# Self-test: substitutions in a minibinder for a PEP-CTERM protein

The target is the PEP-CTERM protein-sorting domain-containing protein from Aquabacterium.

Target sequence: MKFALKSIVAATAFVAAGMASAASVTVPANTAYNGLSFSGAGSLSFSADLLGALDTGKVSVAGYGAATATVTKDSDGYYTQVSAAAPITALTIDSSTYNVMSAATSGGATQTAPVLKSVSSGGSLTVTDLNVDLANKKVYATIIGGNGVGTLNNFYLWDIGSITGATSVTGAGSFTTTMTGLSITSAGFNTFVQSLGLLNLGKSALSGVTDFGTITSTIVAKNVAVVPEPSTYALMALGLVGMGVVARRRK

Starting binder sequence: DEEMSREERIEELMQAIMKLMRILHRMMRERHRRGGDGGDDEDRAYKSLKRRLNELLQELQKLEDQ

Modelled complex:
């Protein structure tokens, strides 16, 4: 009985672990996966709180890499809109449910802080190549920061407060997901401070930003024919014959 | 004293600026919570305080450049 109980528990644990470890797959944009091809874009819209902080520091914003920035100001020169739209480069999906676990984009935005005594000693901050982890409600980015920060890859920048809209891509269609309540991590805050050279007033302005904005992701899934490329067939055939022929000759 | 040092004038101005920034951030959160539906009077008040903040920041820069 004790032996049989231990065996049953171990077998149950394997089945439960296998089910809980359902495979995920990363699908590059515009490549075929199980009869579907995915494309789309992510847009980050800066919160009103962040725009106010940018106004205080007279921080300029420009697009970086493959992203397109939209920047508008009122007649007094205060920001009314800052957003960056970037193409999706890959999705990580659950292979059984097609739930979107994460989405990666290329490009971002660069913020440049001028020298303003008590506000900033000057600096720059690029936030680019976002990887939005929907499963864990986290946003990662590549940071390129001035003032000695340099390049930080896969940097844990924001937590997501709320996710609404589509969470799976189970066929052809357009799927829109909205992520709101982006709160900065402690490491993110410190990195922004250093990169932008923020001083007492600049740190105070940034500390008032409890919500950095909204990410809207639109994924377009299209039906595609599931036909292996000729090079794939040739590579598989050559791999079998070539490895065998070369191996026999060398041995 | 009857005469404030440049550094004391800067510190007072910084404190006024920080207080005004906090007020403006609060007003912006209240507008966002209501879906951006502020009345004309609230919009004018917000713009007036934002201009005042910019004036204080400009004054601070002038004072720090002395």

Structures and outcomes alike are computed: each effect is a structure model's estimate of how well the interface holds, and no experiment has confirmed any of them.

## Met14Ile with Lys50Arg

Q: In the starting design, the incumbent for now, binder Met14 on the first helix packs against target Ser118 and Leu201. Lys50 on the second helix forms a salt bridge with target Asp55 and packs on Tyr78. Is this binder improved by Met14Ile and Lys50Arg together?

A: It appears not; predicted binding is about the same, and the incumbent stays. Ile14 grazes Ser118, Asn200 and Leu201, while Arg50 makes only light contact with Asp55 and Tyr78. Binder Gln61 also loses its side-chain hydrogen bond to the backbone of Lys117. Both swaps are conservative, one greasy for greasy and one positive for positive, which may be why so little changes overall.

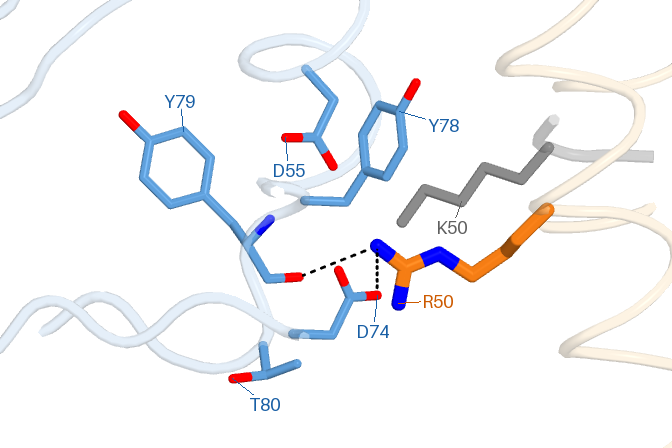
Close-up of Lys50Arg near target Asp55, Asp74 and Tyr78, with the old side chain gray, the new one orange and the target's residues blue. These views use one predicted model apiece and draw its polar contacts as dashes; only those that persist from model to model count as bonds in the text.

## Met28Lys with Lys50Leu

Q: Binder Met28, near the end of the first helix, packs on target Ala48, and Lys50 keeps its salt bridge with Asp55 and its packing on Tyr78. Does the pair Met28Lys and Lys50Leu weaken binding?

A: Yes, the prediction is for weaker binding, and the incumbent stays. The model settles on no reliable placement for either new side chain. A likely factor is that leucine carries no charge to pair with Asp55, though the two substitutions were not separated.

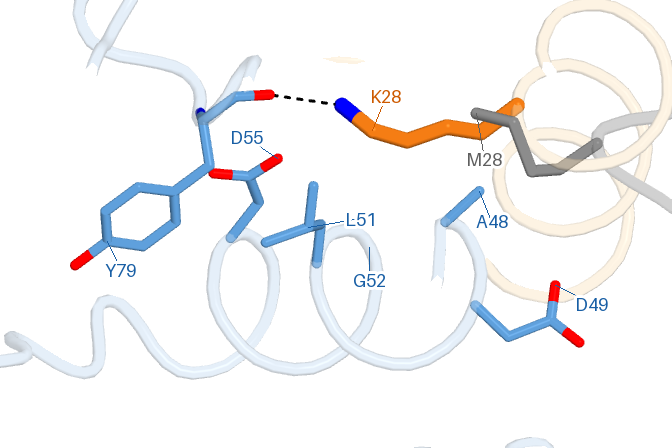
Close-up of Met28Lys near target Ala48, Asp49 and Gly52.

## Lys47Gln with Leu60Ile

Q: Two binder residues on the second helix touch the target only lightly: Lys47 meets Asp76, and Leu60 meets Lys117, Ser118 and Leu201. Suppose Lys47Gln and Leu60Ile were present. Would this binder become a poorer binder of the target?

A: Yes, a poorer one by prediction, so the starting design remains the incumbent. Neither new residue is placed with confidence. Glutamine has no charge to attract Asp76, which may contribute, but contacts this light do not fully explain the loss.

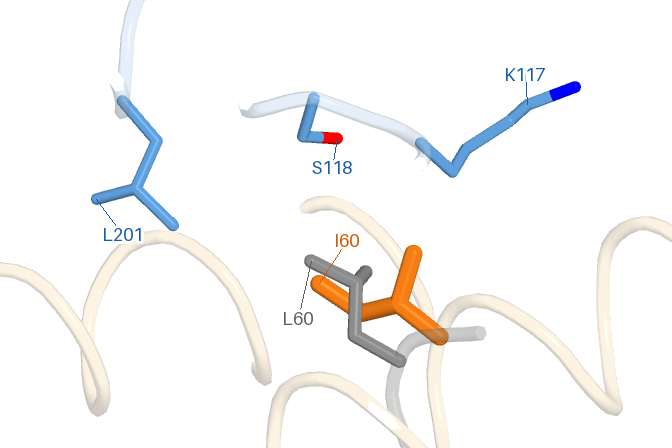
Close-up of Leu60Ile near target Lys117, Ser118 and Leu201.

## Met18Leu with Asn54His

Q: Binder Met18, in the middle of the first helix, packs on target Leu201. Asn54, on the second helix, packs on Tyr78. Is this binder improved by Met18Leu and Asn54His?

A: It appears so, and by a wide margin: this mutant is predicted to bind far better and becomes the incumbent. Leu18 still packs on Leu201, while His54 now packs on both Asp55 and Tyr78. The aromatic ring of histidine probably offers Tyr78 a better surface than asparagine did, but the two substitutions share the credit.

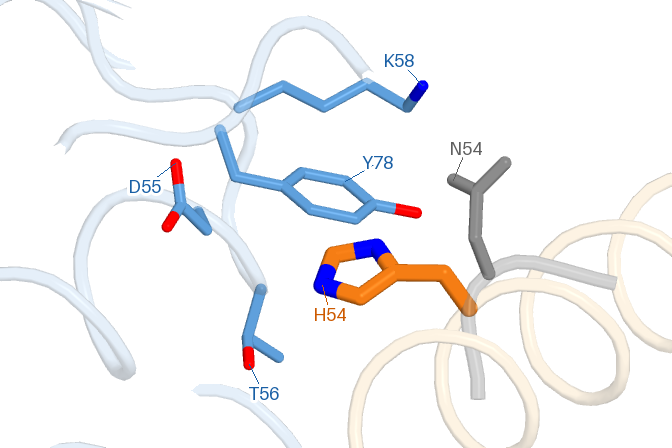
Close-up of Asn54His near target Asp55, Thr56 and Tyr78.

## Lys50Arg with His54Arg

Q: In the new incumbent, binder Lys50 packs on target Asp55 and Tyr78 and holds its salt bridge with Asp55. Its neighbor His54 packs on the same two residues. Does changing both to arginine, Lys50Arg and His54Arg, weaken binding?

A: Yes, and the predicted loss is large, so the incumbent stays. Arg50 turns to Gly52, packing on it and hydrogen-bonding to its backbone, and also hydrogen-bonds to Thr56. Arg54 bonds to the backbone of Asp76 and packs on Tyr78. These new hydrogen bonds probably do not repay the lost salt bridge and the lost histidine ring.

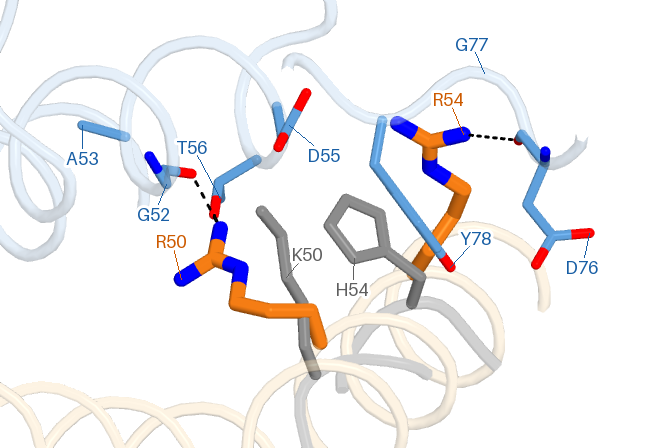
Close-up of Lys50Arg and His54Arg near target Gly52, Asp55, Asp76 and Tyr78.

## Leu53Gln with His54Asn

Q: Binder Leu53 only brushes target Thr56, while His54 packs on Asp55 and Tyr78. Suppose Leu53Gln and His54Asn were present. Would this binder become a poorer binder of the target?

A: Yes, a much poorer one by prediction, and the incumbent is kept. Gln53 gains a hydrogen bond to Thr56, and the backbone of binder Lys50 gains one to Tyr78. Asn54, however, makes only slight contact with Lys58 and Tyr78. Asparagine is smaller than histidine and has no ring, which probably costs contact with Tyr78.

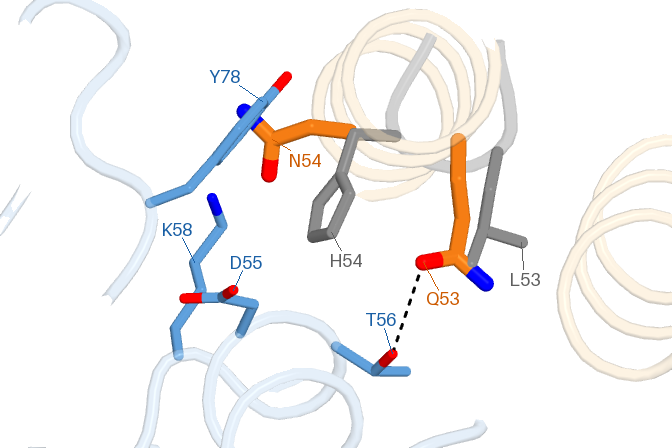
Close-up of Leu53Gln and His54Asn near target Asp55, Thr56 and Tyr78.

## Leu18Ala with Lys50Ala

Q: Binder Leu18 packs on target Leu201, and Lys50 packs on Asp55 and Tyr78 with a salt bridge to Asp55. Is this binder improved by trimming both to alanine, Leu18Ala and Lys50Ala?

A: It appears not; predicted binding worsens greatly, and the incumbent stands. The model places neither alanine dependably against the target. Alanine is small and uncharged, so it probably can neither fill the space beside Leu201 nor pair with Asp55. Which loss costs more is unknown.

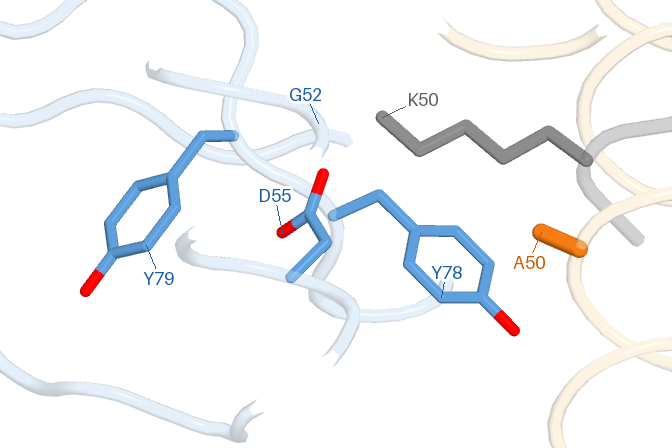
Close-up of Lys50Ala near target Gly52, Asp55 and Tyr78.

## Lys50Val, His54Ile and Glu64Trp

Q: Binder Lys50 and His54 hold target Asp55 and Tyr78 as before. Near the end of the second helix, Glu64 packs on Lys117, hydrogen-bonds to it through its own backbone, and hydrogen-bonds to Ser118. Does the triple change Lys50Val, His54Ile and Glu64Trp weaken binding?

A: Yes, it is predicted to do so severely, and the incumbent stays. None of the three new side chains gets a trustworthy position. Together they remove a positive charge near Asp55 and a negative one near Lys117, a plausible reason for the loss, though no single substitution can be blamed.

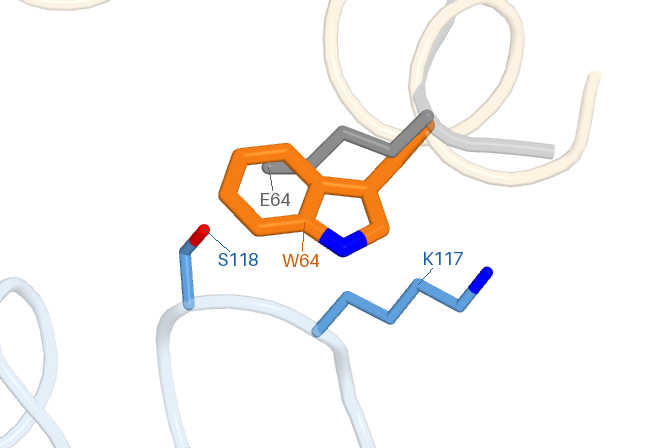
Close-up of Glu64Trp near target Lys117 and Ser118, with the mutant laid onto the earlier design's pose.

## Ile17Val with Glu64Leu

Q: Binder Ile17 packs on target Leu201 from the first helix, and Glu64 keeps its packing and hydrogen bonds at Lys117 and Ser118. Suppose Ile17Val and Glu64Leu were present. Would this binder become a poorer binder of the target?

A: Yes, far poorer by prediction, so nothing is carried forward. Both new residues lack a dependable placement. Valine is only slightly smaller than isoleucine, whereas leucine gives up the negative charge beside Lys117. The second change therefore looks like the likelier problem, but that remains a guess.

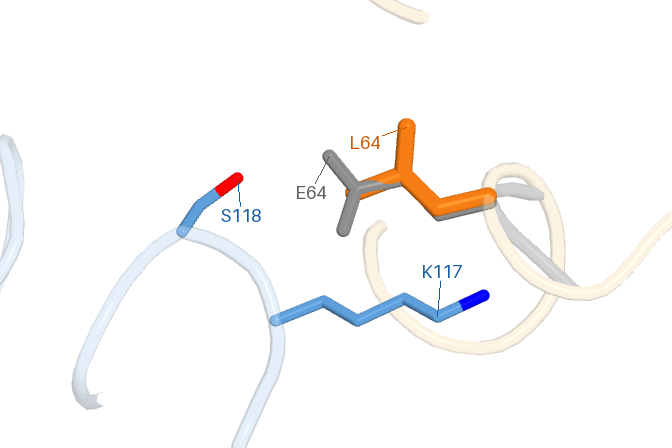
Close-up of Glu64Leu near target Lys117 and Ser118, with the mutant laid onto the earlier design's pose.

## Met14Phe with Asp65Ser

Q: In the incumbent, binder Met14 packs on target Leu201, and Asp65, near the end of the second helix, forms a salt bridge with Lys117. Is this binder improved by Met14Phe and Asp65Ser?

A: It appears not; the model expects much worse binding, and the incumbent stays. Phe14 still packs on Leu201, but Ser65 has no lasting contact with the target, and the binder's pose shifts. Serine is uncharged and cannot replace the salt bridge, which probably matters here, although the bulkier Phe14 may also play a part.

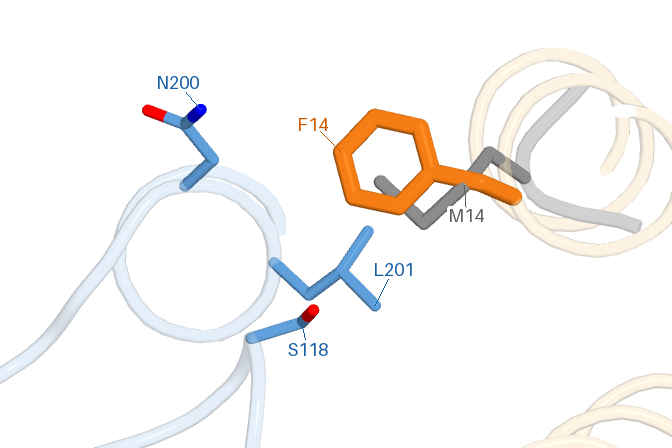
Close-up of Met14Phe near target Ser118, Asn200 and Leu201.

## Leu18Ile with Met21Phe

Q: Binder Leu18 packs on target Leu201, and Met21, one turn further along the first helix, packs on Ala205. Does the pair Leu18Ile and Met21Phe weaken binding?

A: Yes, by a large predicted margin, and the incumbent is unchanged. The model has no firm position for either residue. Both replacements stay hydrophobic, so the lost contacts do not show which one is at fault, or why.

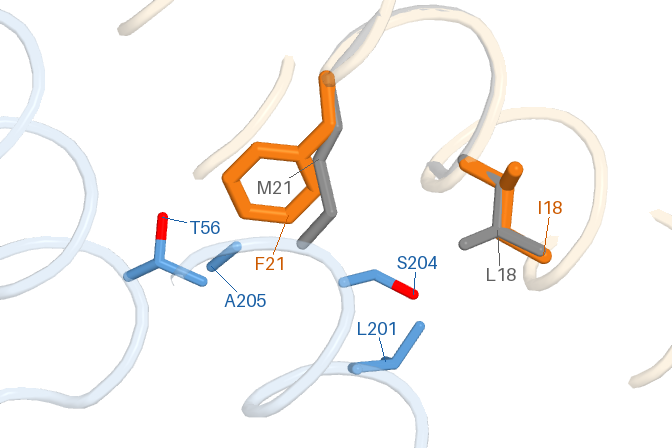
Close-up of Leu18Ile and Met21Phe near target Leu201, Ser204 and Ala205, with the mutant laid onto the earlier design's pose.

## Met21Leu, Glu64Trp and Asp65Tyr

Q: Binder Met21 packs on target Ala205. Glu64 packs on and bonds to Lys117 and hydrogen-bonds to Ser118, while Asp65 forms a salt bridge with Lys117. Suppose Met21Leu, Glu64Trp and Asp65Tyr were present. Would this binder become a poorer binder of the target?

A: Yes, a far poorer one in the model's estimate, and the incumbent remains. No new side chain is confidently positioned. The mutant strips away both negative charges next to the positive Lys117, which is the most obvious likely cause, with Met21Leu left unresolved.

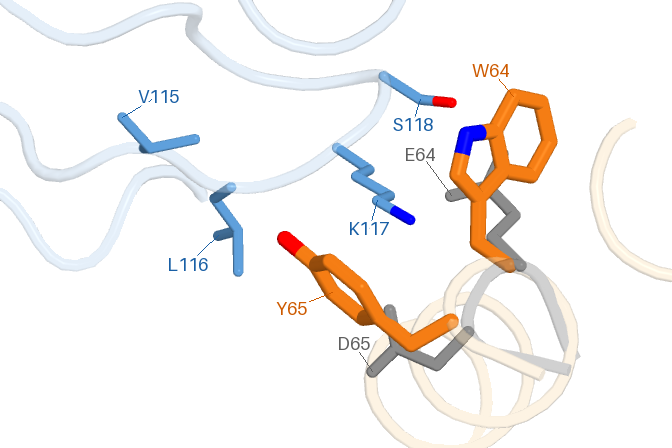
Close-up of Glu64Trp and Asp65Tyr near target Leu116, Lys117 and Ser118, with the mutant laid onto the earlier design's pose.

## His25Lys with Ala45Glu

Q: Binder His25, on the first helix, packs on target Gly208. Ala45, at the start of the second helix, has no steady contact with the target. Is this binder improved by His25Lys and Ala45Glu?

A: It appears not; predicted binding worsens, though less drastically than in several other mutants, and the incumbent stays. Lys25 packs on Gly208 just as histidine did, and Glu45 makes no steady contact either. The contacts do not explain this result.

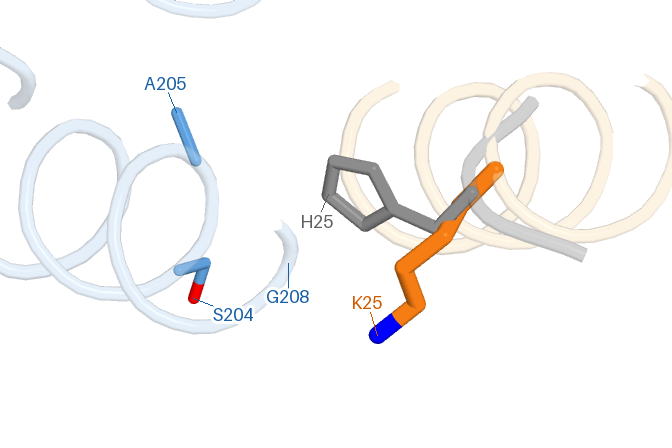
Close-up of His25Lys near target Ser204, Ala205 and Gly208.

## Met28Arg with Lys50Arg

Q: In the incumbent, binder Met28 packs on target Ala48 and Asp49, and Lys50 packs on Asp55 and Tyr78 with a salt bridge to Asp55. Does the pair Met28Arg and Lys50Arg weaken binding?

A: No, it is predicted to strengthen it, and this mutant becomes the incumbent. Arg28 keeps the packing and adds a salt bridge with Asp49. Arg50 still packs on Tyr78 but now forms salt bridges with Asp74 and Asp76 instead of Asp55. More pairing between opposite charges is the likely reason, with the credit shared.

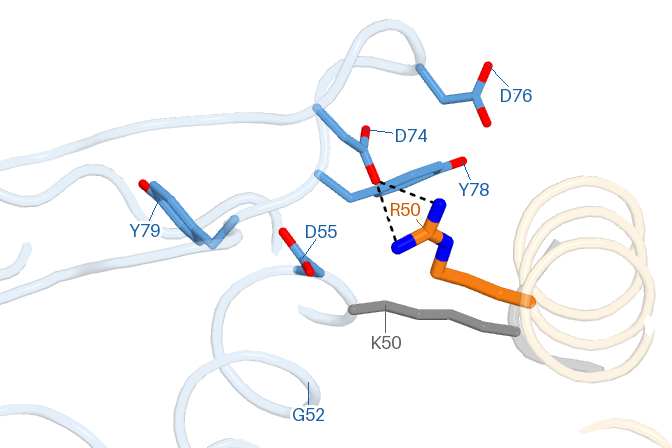
Close-up of Lys50Arg near target Asp55, Asp74, Asp76 and Tyr78.

## Arg28Glu, His54Asn and Glu64His

Q: Binder Arg28 now packs on target Ala48 and Asp49 and pairs with Asp49. His54 packs on Asp55 and Tyr78, and Glu64 keeps its contacts with Lys117 and Ser118. Suppose Arg28Glu, His54Asn and Glu64His were present. Would this binder become a poorer binder of the target?

A: Yes, a much poorer one by prediction, so the incumbent stays. All three new side chains lack a reliable position. Glu28 would bring a negative charge toward the negative Asp49, probably a repulsive pairing, but the other two changes may add to the damage.

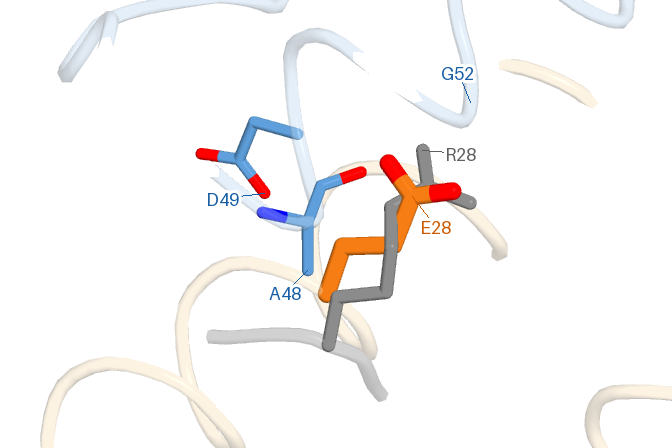
Close-up of Arg28Glu near target Ala48, Asp49 and Gly52.

## His25Gln, Leu57Ala and Asp65Ser

Q: In the incumbent, binder His25 hydrogen-bonds to target Asp49 and to the backbone of Gly208, on which it also packs. Leu57 packs on Thr56, and Asp65 pairs with Lys117. Is this binder improved by His25Gln, Leu57Ala and Asp65Ser?

A: It appears not; binding is predicted to worsen greatly, and the incumbent stands. Gln25 keeps its contacts with Gly208 but not the bond to Asp49. Ala57 has no steady contact, and Ser65 only skims Lys117. Elsewhere, binder Arg29 gains a salt bridge with Asp49, while Met21 stops packing on Ser204. Lost bulk at 57 and lost charge at 65 are both plausible causes.

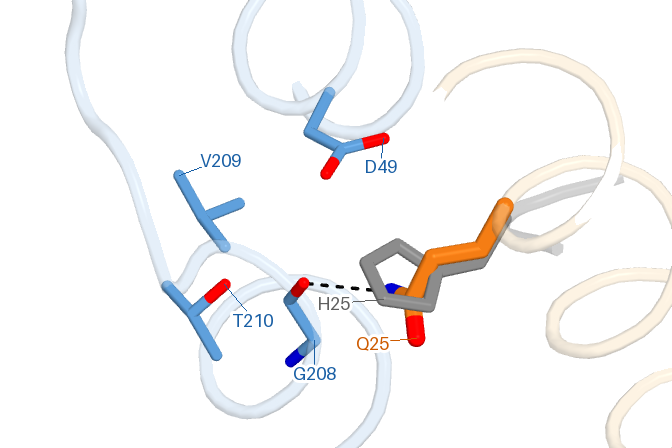
Close-up of His25Gln near target Asp49, Gly208 and Thr210.

## Met21Phe, His25Lys and Asp41Ala

Q: Binder Met21 packs on target Ser204 and Ala205. His25 bonds to Asp49 and to the backbone of Gly208, on which it packs, and Asp41 has no steady contact with the target. Does the triple change Met21Phe, His25Lys and Asp41Ala weaken binding?

A: No, the model expects it to strengthen binding, and this mutant becomes the incumbent. Phe21 packs on Thr56 as well as Ser204 and Ala205. Lys25 forms a salt bridge with Asp49 and hydrogen-bonds to the backbone of Gly208 and to Thr210. Ala41 still touches nothing steadily. The larger ring at 21 and the positive charge at 25 probably help, in proportions that remain unknown.

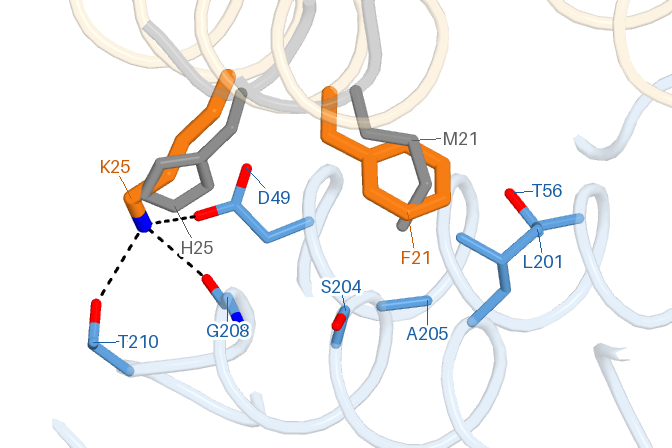
Close-up of Met21Phe and His25Lys near target Asp49, Thr56, Ser204, Ala205 and Thr210.

## Arg28Lys with Glu64Asp

Q: Binder Arg28 packs on target Ala48 and Asp49 and pairs with Asp49, while Glu64 packs on Lys117, bonds to it through its backbone, and hydrogen-bonds to Ser118. Suppose Arg28Lys and Glu64Asp were present. Would this binder become a poorer binder of the target?

A: Yes, far poorer by prediction, and the incumbent stays. Lys28 makes only faint contact with Ala48 and Asp49. Asp64 gains a salt bridge with Lys117 but loses both hydrogen bonds. Binder Lys25 also loses its bond to the backbone of Gly208, and Arg50 its salt bridge with Asp76. Both charges are kept, so the altered size and shape of the side chains are the likelier cause.

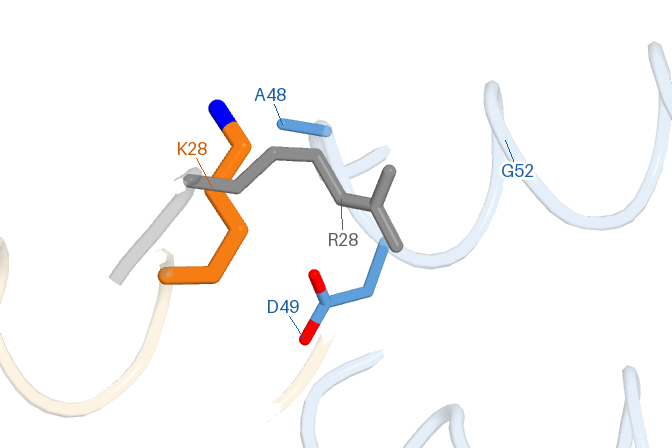
Close-up of Arg28Lys near target Ala48, Asp49 and Gly52.

## The overall best design

The best design overall is the mutant that introduced Met21Phe, His25Lys and Asp41Ala. It also carries Met18Leu, Met28Arg, Lys50Arg and Asn54His, and it is predicted to bind far better than the starting design.

Final binder sequence: DEEMSREERIEELMQAILKLFRILKRMRRERHRRGGDGGDAEDRAYKSLRRRLHELLQELQKLEDQ

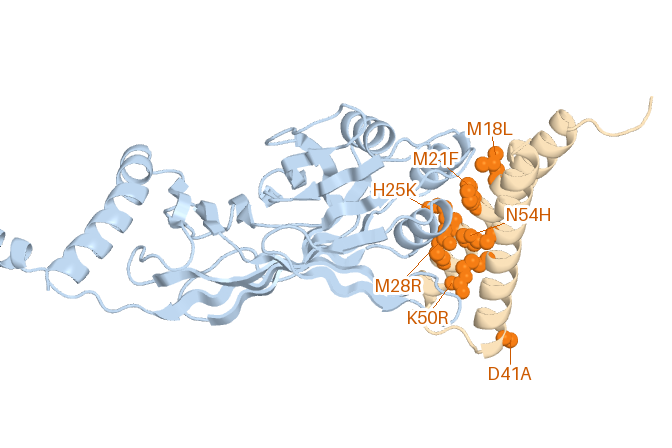
The whole final complex, with the target pale blue, the binder pale orange and the side chains that differ from the start shown as orange spheres.

## What this target wants from a binder

The predictions favor a greasy stripe on the binder's first helix. Met14, Ile17 and Leu18 pack on target Leu201, and Phe21 covers Thr56, Ser204 and Ala205. Alanine or isoleucine at 18 appears only in mutants that fare much worse. Phenylalanine at 21 fails in one combination and succeeds in another, so its value seems to depend on its surroundings.

Next to the stripe, the target's acidic residues favor positive side chains. Arg28 and Lys25 both pair with Asp49. Arginine looks better than lysine or glutamate at 28, while lysine at 25 has a mixed record. Position 50 calls for a positive charge: leucine, valine and alanine all accompany losses, while arginine's results vary with its partners. His54 suits Tyr78, and asparagine, arginine and isoleucine there all accompany large losses.

At the far end of the second helix, target Lys117 favors the negative Glu64 and Asp65. Every replacement tried at either position comes with a large predicted loss, even aspartate at 64, though never in isolation. Leu57, packed on Thr56, is also best left alone, on the evidence of one combined mutant.

What to avoid, then, is uncharged residues opposite Asp55 or Lys117, a negative charge facing Asp49, and small side chains where the helix packs on Leu201. Because every mutant combines substitutions, these remain predicted tendencies, and testing single changes would sharpen them.